# Side-chain requirements of a minibinder for a YcfA family protein

The site on this YcfA family protein poses a mixed chemical problem. Arginines, histidines and exposed backbone groups lie beside small nonpolar patches, so a binder must cover the greasy surface while finding partners for the polar groups it takes out of water.

Target sequence: MTKLPNLSGHELARALRRLGYEEDHRTGSHIILRQAASPHRRLTVPDHKEIAKGTLRAVIRQAGLTVEELLGLLE

Starting 87-residue minibinder: MSKEELRKKLYKVMKDVAKGATPEANDIRQFIINLVEVLLESGDEEDIKQGLDMLDFDFNELIKEEPKYKKDLEELKKDIKDYFLNQ

Folding the sequences together gives this model.
Amino acid sequence: MTKLPNLSGHELARALRRLGYEEDHRTGSHIILRQAASPHRRLTVPDHKEIAKGTLRAVIRQAGLTVEELLGLLE
Amino acid sequence: MSKEELRKKLYKVMKDVAKGATPEANDIRQFIINLVEVLLESGDEEDIKQGLDMLDFDFNELIKEEPKYKKDLEELKKDIKDYFLNQ
């Protein structure tokens, strides 16, 4: 049984760097990430100390990740 | 408005926006859809609070990318917020 991790926005952004996402900029309580290579996808990550689980699901779905793949990026 | 009526409006508006959308607008559009769908299945108050904050931000970003759809997008955003705040 795979559970969603407790993550901050910073921790999620760091994990996503392994998939080529780099911080493009920040606006208020949001971190905008963009892939440096094709397809140059954009993600919005909440800049919170703990991301709500539903929000985390939406972000990883947009990134094309399963929970297991996300956990692998955190190891 | 019911959950199903909200979905119908979401997809109708976002289908229109998808016509000729830039890659940037398309990514924002897709994220809004993903987030709304997740929130519709959530009963968690913290999910709703963070989700609505993110939706407000990303709707405004989409409007900047697709200003000709501003009225439709503002109406959709309001309907989504009203749905969740009346829960």

The binder's second helix lies against target Arg42 and the helix carrying Ala58 and Gln62, while its third crosses the target's strands and the loop around Ala52. All structures and binding outcomes here are computed, and none is measured. Each mutant is made from, and compared with, the best design so far, called the incumbent. Changed residues always belong to the binder.

1. With Glu46 to Lys and Asp58 to Gln, both in the third helix, predicted binding comes out stronger than for the starting design. Gln58 trades a salt bridge to target Arg42 for a hydrogen bond and keeps the bond to target Thr44. Position 46 only grazes target Ala52, before and after. The contacts do not explain the gain, and both changes are carried forward.

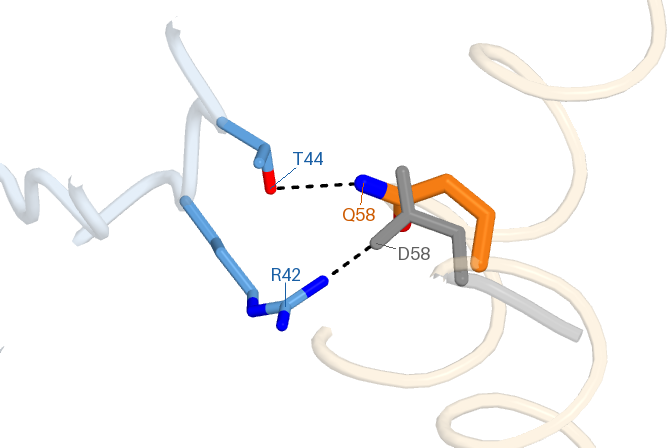
Asp58 to Gln beside target Arg42 and Thr44, with the old side chain gray, the new one orange and target residues blue. Only one of the repeated predictions is pictured each time, with dashes for its possible hydrogen bonds; the description keeps to bonds found in a majority of the models.

2. Changing Glu24 to Asp, Gln30 to Glu, Leu35 to Arg and Asp53 to Glu is likely highly detrimental to binding. Asp24 keeps one of two salt bridges, Glu30 gains one with target Arg41, and position 53 moves its hydrogen bond from target Ser29 to His48. Arg35 brings a charge against target Ala58, where leucine packed, a plausible but unisolated cost.

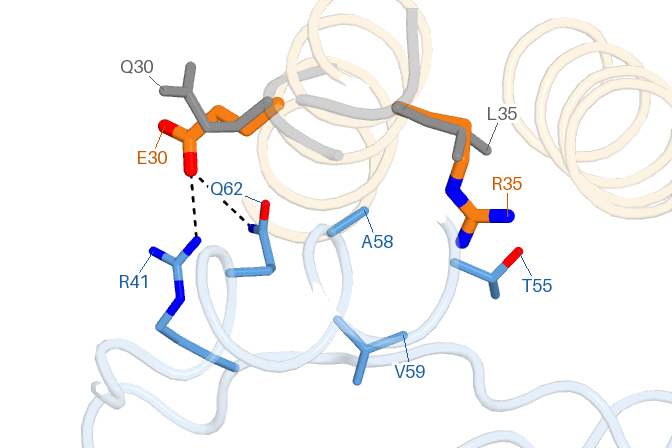
Leu35 to Arg and Gln30 to Glu, with target Arg41, Thr55, Ala58 and Gln62.

3. If the binder takes on Glu24 to Ile and Met54 to Leu, its engagement will likely be impaired. Isoleucine packs against target Arg42 but cannot replace the salt bridges to it and Arg34. Methionine touched target His30, Thr44 and Pro46, whereas the shorter leucine reaches only Pro46. Either loss could matter.

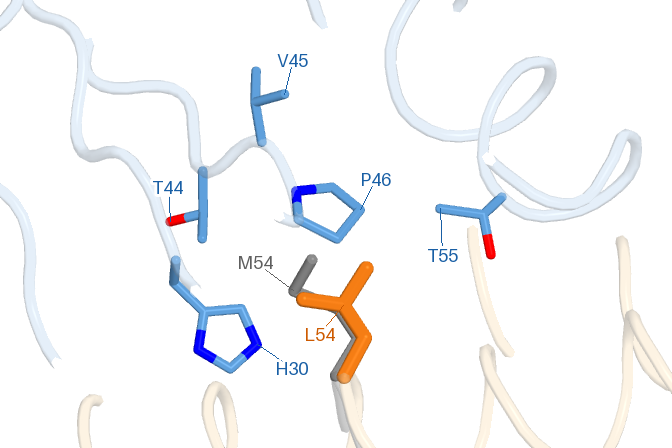
Met54 to Leu near target His30, Thr44 and Pro46.

4. Under Val38 to Phe and Asp47 to Gln, predicted binding suffers severely. Phe38 stays on target Gly54 but loses Ala58, perhaps because the ring is too bulky. Gln47 abandons the aspartate's hydrogen bonds to the backbone of target Lys53 and Gly54, where a helix begins and a negative charge is generally welcome.

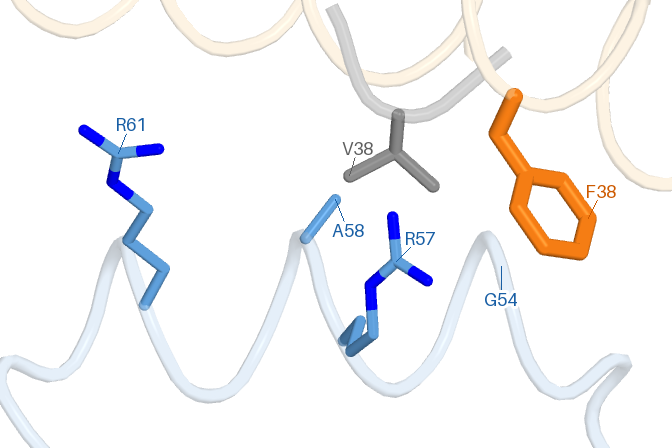
Val38 to Phe beside target Gly54 and Ala58.

5. With Asp27 to Glu, Ile28 to Pro, Asn34 to Asp and Gln58 to Lys, modelled binding comes out far weaker. Glu27 and Asp34 form new salt bridges, but position 27 loses its backbone hydrogen bonds. Pro28 leaves target Arg42 and may distort the second helix, while Lys58 sets a like charge near that arginine. Binder Glu24 also loses both salt bridges.

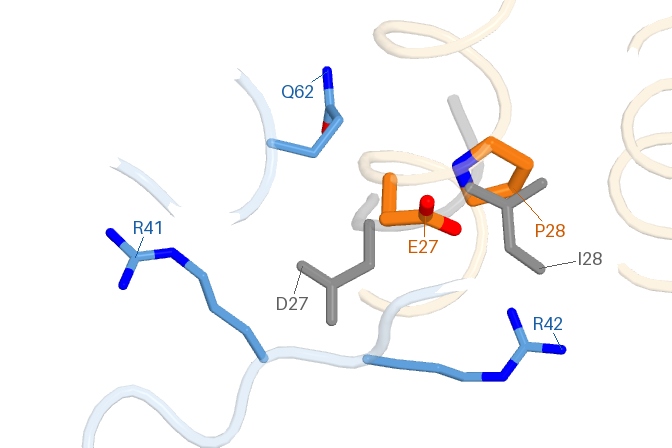
Asp27 to Glu and Ile28 to Pro, with target Arg41, Arg42 and Gln62.

6. Met54 to Phe alone is likely detrimental to binding. The ring keeps the methionine's contacts with target His30, Thr44 and Pro46 and adds Thr55 and Val59. This broader packing does not explain the result.

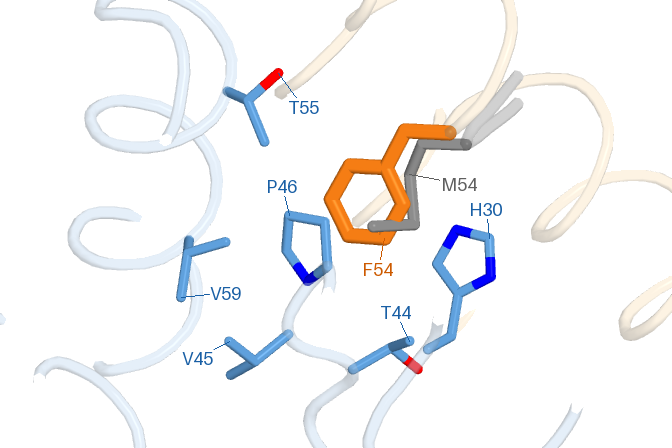
Met54 to Phe among target His30, Thr44, Pro46, Thr55 and Val59.

7. If the binder takes on Ser2 to Lys, Met54 to Phe, Ile63 to Met and Glu66 to Met, engagement will likely be impaired. Only Phe54 steadily touches the target, packing as in the previous mutant, and binder Phe31 gains contact with target Leu43 and Thr44. The three remote changes do not rescue it.

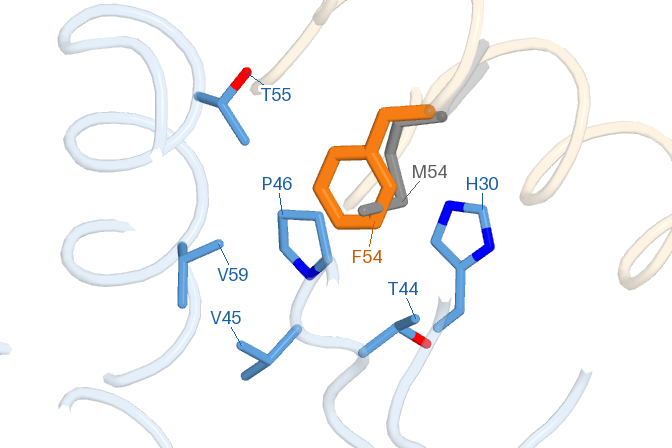
Met54 to Phe with target His30, Thr44, Pro46 and Val59.

8. Under Glu24 to Arg, Gln50 to Met, Met54 to Gln and Glu61 to Lys, predicted binding suffers severely. No reliable placement emerges, so the new contacts are unknown. Both glutamates had paired with target Arg42, and reversing their charges plausibly causes repulsion. Met50 also lacks the amide that bonded to the backbone of target Ala52.

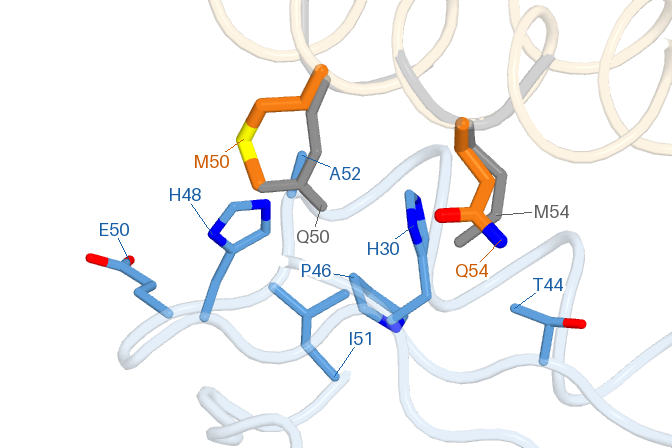
Gln50 to Met and Met54 to Gln, overlaid on the incumbent's pose near target Pro46, His48 and Ala52.

9. With Glu24 to Asp alone, predicted binding comes out stronger. The shorter acid keeps the salt bridge to target Arg34 and now packs against Arg42 instead of pairing with it. Its lower flexibility may make it cheaper to hold in place. The change is carried forward, and it suggests that the second mutant's trouble lay in its other changes.

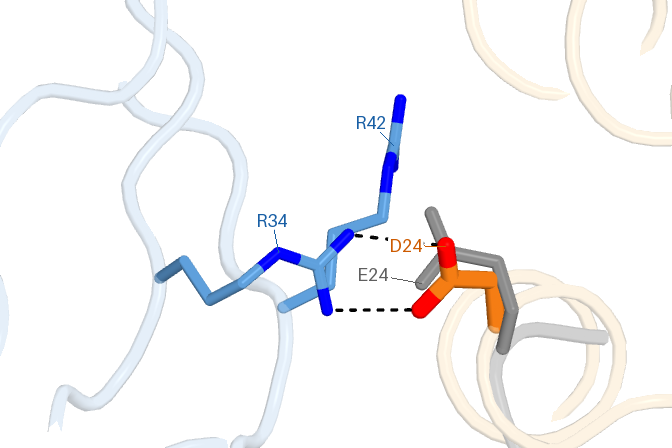
Glu24 to Asp beside target Arg34 and Arg42.

10. Changing Asp27 to Ala and Gln58 to His is likely detrimental to binding. Alanine forfeits a salt bridge to target Arg41 and a hydrogen bond to the Arg42 backbone. His58 rests on target Thr44 without the glutamine's hydrogen bond. Both polar losses may contribute.

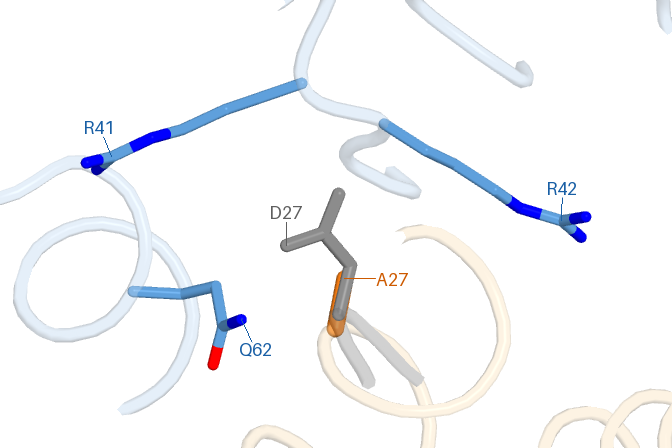
Asp27 to Ala near target Arg41, Arg42 and Gln62.

11. If the binder takes on Asp27 to His and Gln50 to Lys, engagement will likely be impaired. His27 merely lies against the two arginines that aspartate bonded to. Lys50 touches only target Ala52, losing the hydrogen bonds to the backbone of target Glu50 and Ala52. A lysine side chain cannot both donate and accept as an amide does.

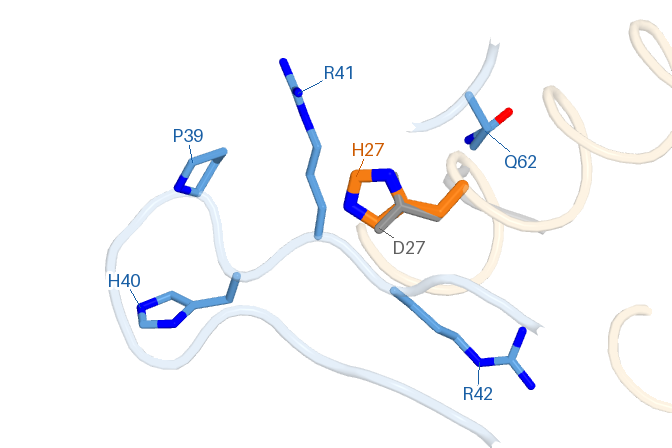
Asp27 to His beside target Arg41 and Arg42.

12. Under Asp27 to Glu, Gln50 to Asp, Asp53 to Asn and Gln58 to Leu, predicted binding suffers. Glu27 keeps the salt bridge to target Arg41 but misses the Arg42 backbone. Asp50 loses the bonds to the target loop, Leu58 cannot hydrogen-bond to target Thr44, and position 53 remains marginal. Keeping the charge at position 27 does not preserve all its bonds.

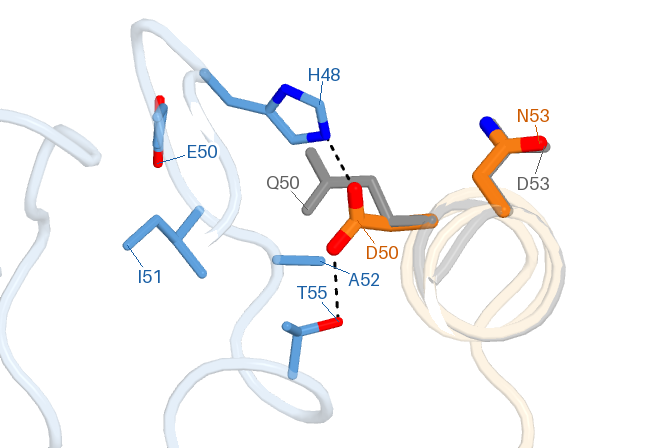
Gln50 to Asp and Asp53 to Asn near target His48, Glu50, Ile51 and Ala52.

13. With Asp24 to Phe, Leu35 to Tyr, Asp47 to Glu and Glu61 to Tyr, modelled binding comes out far weaker. The binder has no dependable pose. Aromatic rings replace the acids that paired with target Arg34 and Arg42, and the acid at the start of the target helix is lengthened, so several anchors may fail together.

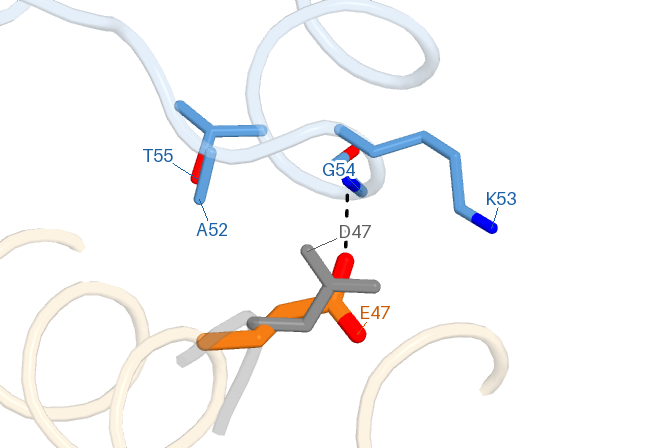
Asp47 to Glu with target Ala52, Lys53, Gly54 and Thr55.

14. Ile28 to Glu alone is likely detrimental to binding. It replaces packing on target Arg42 with a salt bridge, and binder Asp24 loses its contact with that residue. The arginine already pairs with binder Glu61, so nonpolar cover may be worth more than another acid.

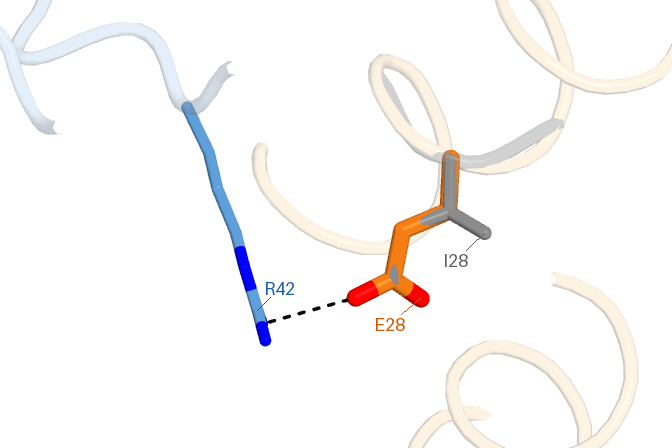
Ile28 to Glu beside target Arg42.

15. If the binder takes on Phe31 to Glu, Glu45 to Asp, Met54 to Phe and Gln58 to Leu, engagement will likely be greatly impaired. The pose shifts: position 31 leaves target Ala58, Val59 and Gln62 to hydrogen-bond with target His30 and His48, and Leu58 loses Thr44. Phe54 still packs, and position 45 makes no steady contact. A charge may be poorly tolerated where Phe31 sat.

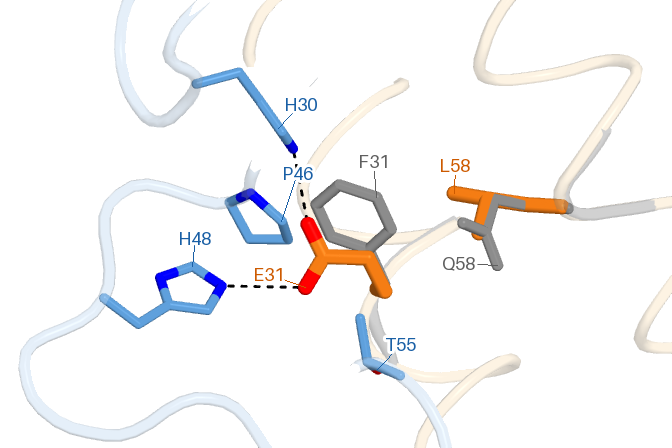
Phe31 to Glu and Gln58 to Leu, with the old binder overlaid on the new pose near target His30, Pro46, His48 and Thr55.

16. Under Ile28 to Tyr, Asn34 to Met, Val38 to Leu and Gln58 to Val, predicted binding suffers severely. The model settles on no trustworthy arrangement. The side chains that hydrogen-bonded to target Gln62 and Thr44 become nonpolar, and two packing residues grow, but their effects cannot be separated.

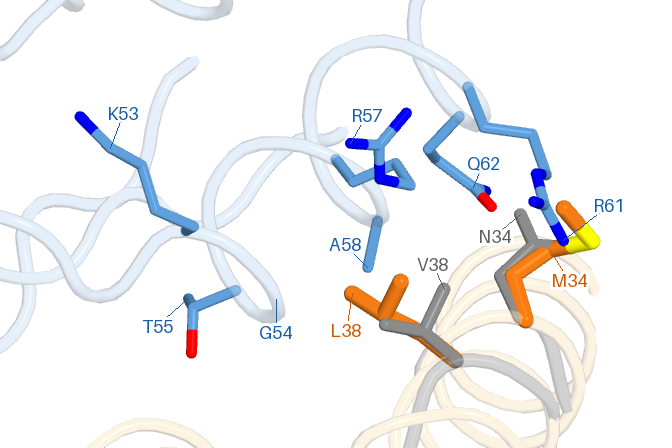
Val38 to Leu and Asn34 to Met, overlaid on the incumbent's pose beside target Gly54, Ala58, Arg61 and Gln62.

17. With Leu35 to Tyr and Gln50 to Gly, predicted binding comes out weaker. Tyr35 keeps target Ala58 and adds a hydrogen bond to Thr55. Glycine gives up all the glutamine's contacts with the target loop and tends to weaken helices, making it the likelier cause.

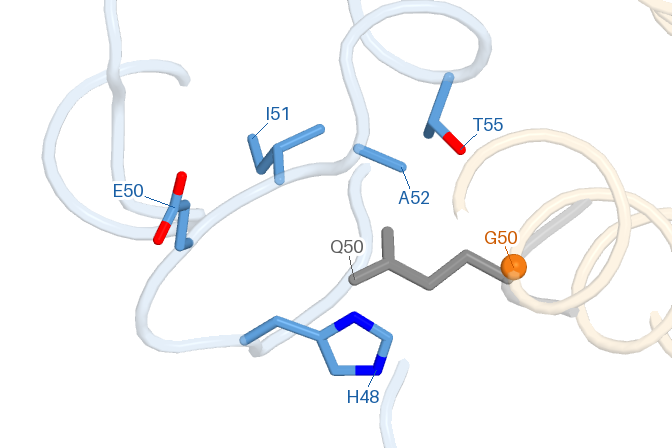
Gln50 to Gly near target His48, Glu50, Ile51 and Ala52.

18. Changing Asp16 to Glu, Gln30 to His, Phe31 to Gln and Met54 to Phe is likely beneficial for binding. Positions 16 and 30 make little or no contact. Gln31 leaves target Ala58 and Val59, packs on Leu43 and Thr44, and hydrogen-bonds to the Thr44 backbone, while Phe54 extends to target Thr55 and Val59. Since Phe54 alone was unfavorable, replacing Phe31 may make room for it, although no mutant isolates that pair. All four changes are kept.

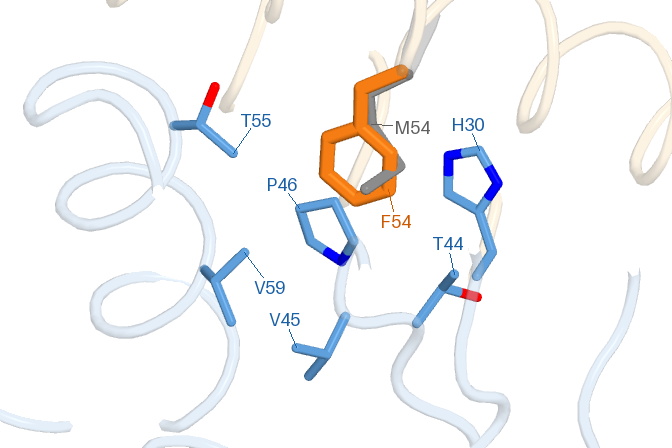
Met54 to Phe against target His30, Thr44, Pro46, Thr55 and Val59.

This last mutant is the best design, with a confidently modelled interface and predicted binding far stronger than at the start.

Final sequence: MSKEELRKKLYKVMKEVAKGATPDANDIRHQIINLVEVLLESGDEKDIKQGLDFLDFQFNELIKEEPKYKKDLEELKKDIKDYFLNQ

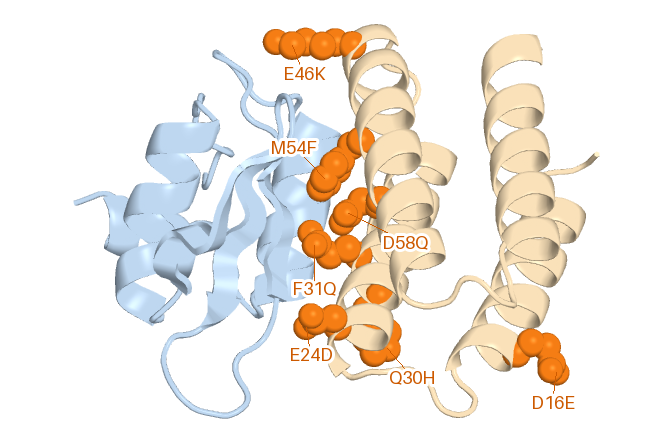
The final complex, with the target pale blue, the binder pale orange and side chains that differ from the start as orange spheres.

The predictions favor acids at binder positions 24, 27 and 61, facing target Arg34, Arg41 and Arg42, with aspartate at the first two and nonpolar Ile28 covering Arg42. They favor Gln31, Asp47 and Gln50 for bonding to exposed target backbone, and amides at positions 34 and 58 for target Gln62 and Thr44. Binder Leu35 and Val38 supply modest nonpolar bulk against the target helix, Phe57 (never varied) covers the strands, and Phe54 is favored only in the combination that includes Gln31. Many of these preferences rest on grouped changes. The predictions argue against positive charge near the target's arginines, proline or glycine in the contact helices, the loss of backbone hydrogen bonds, and the assumption that an extra salt bridge or contact is always a gain.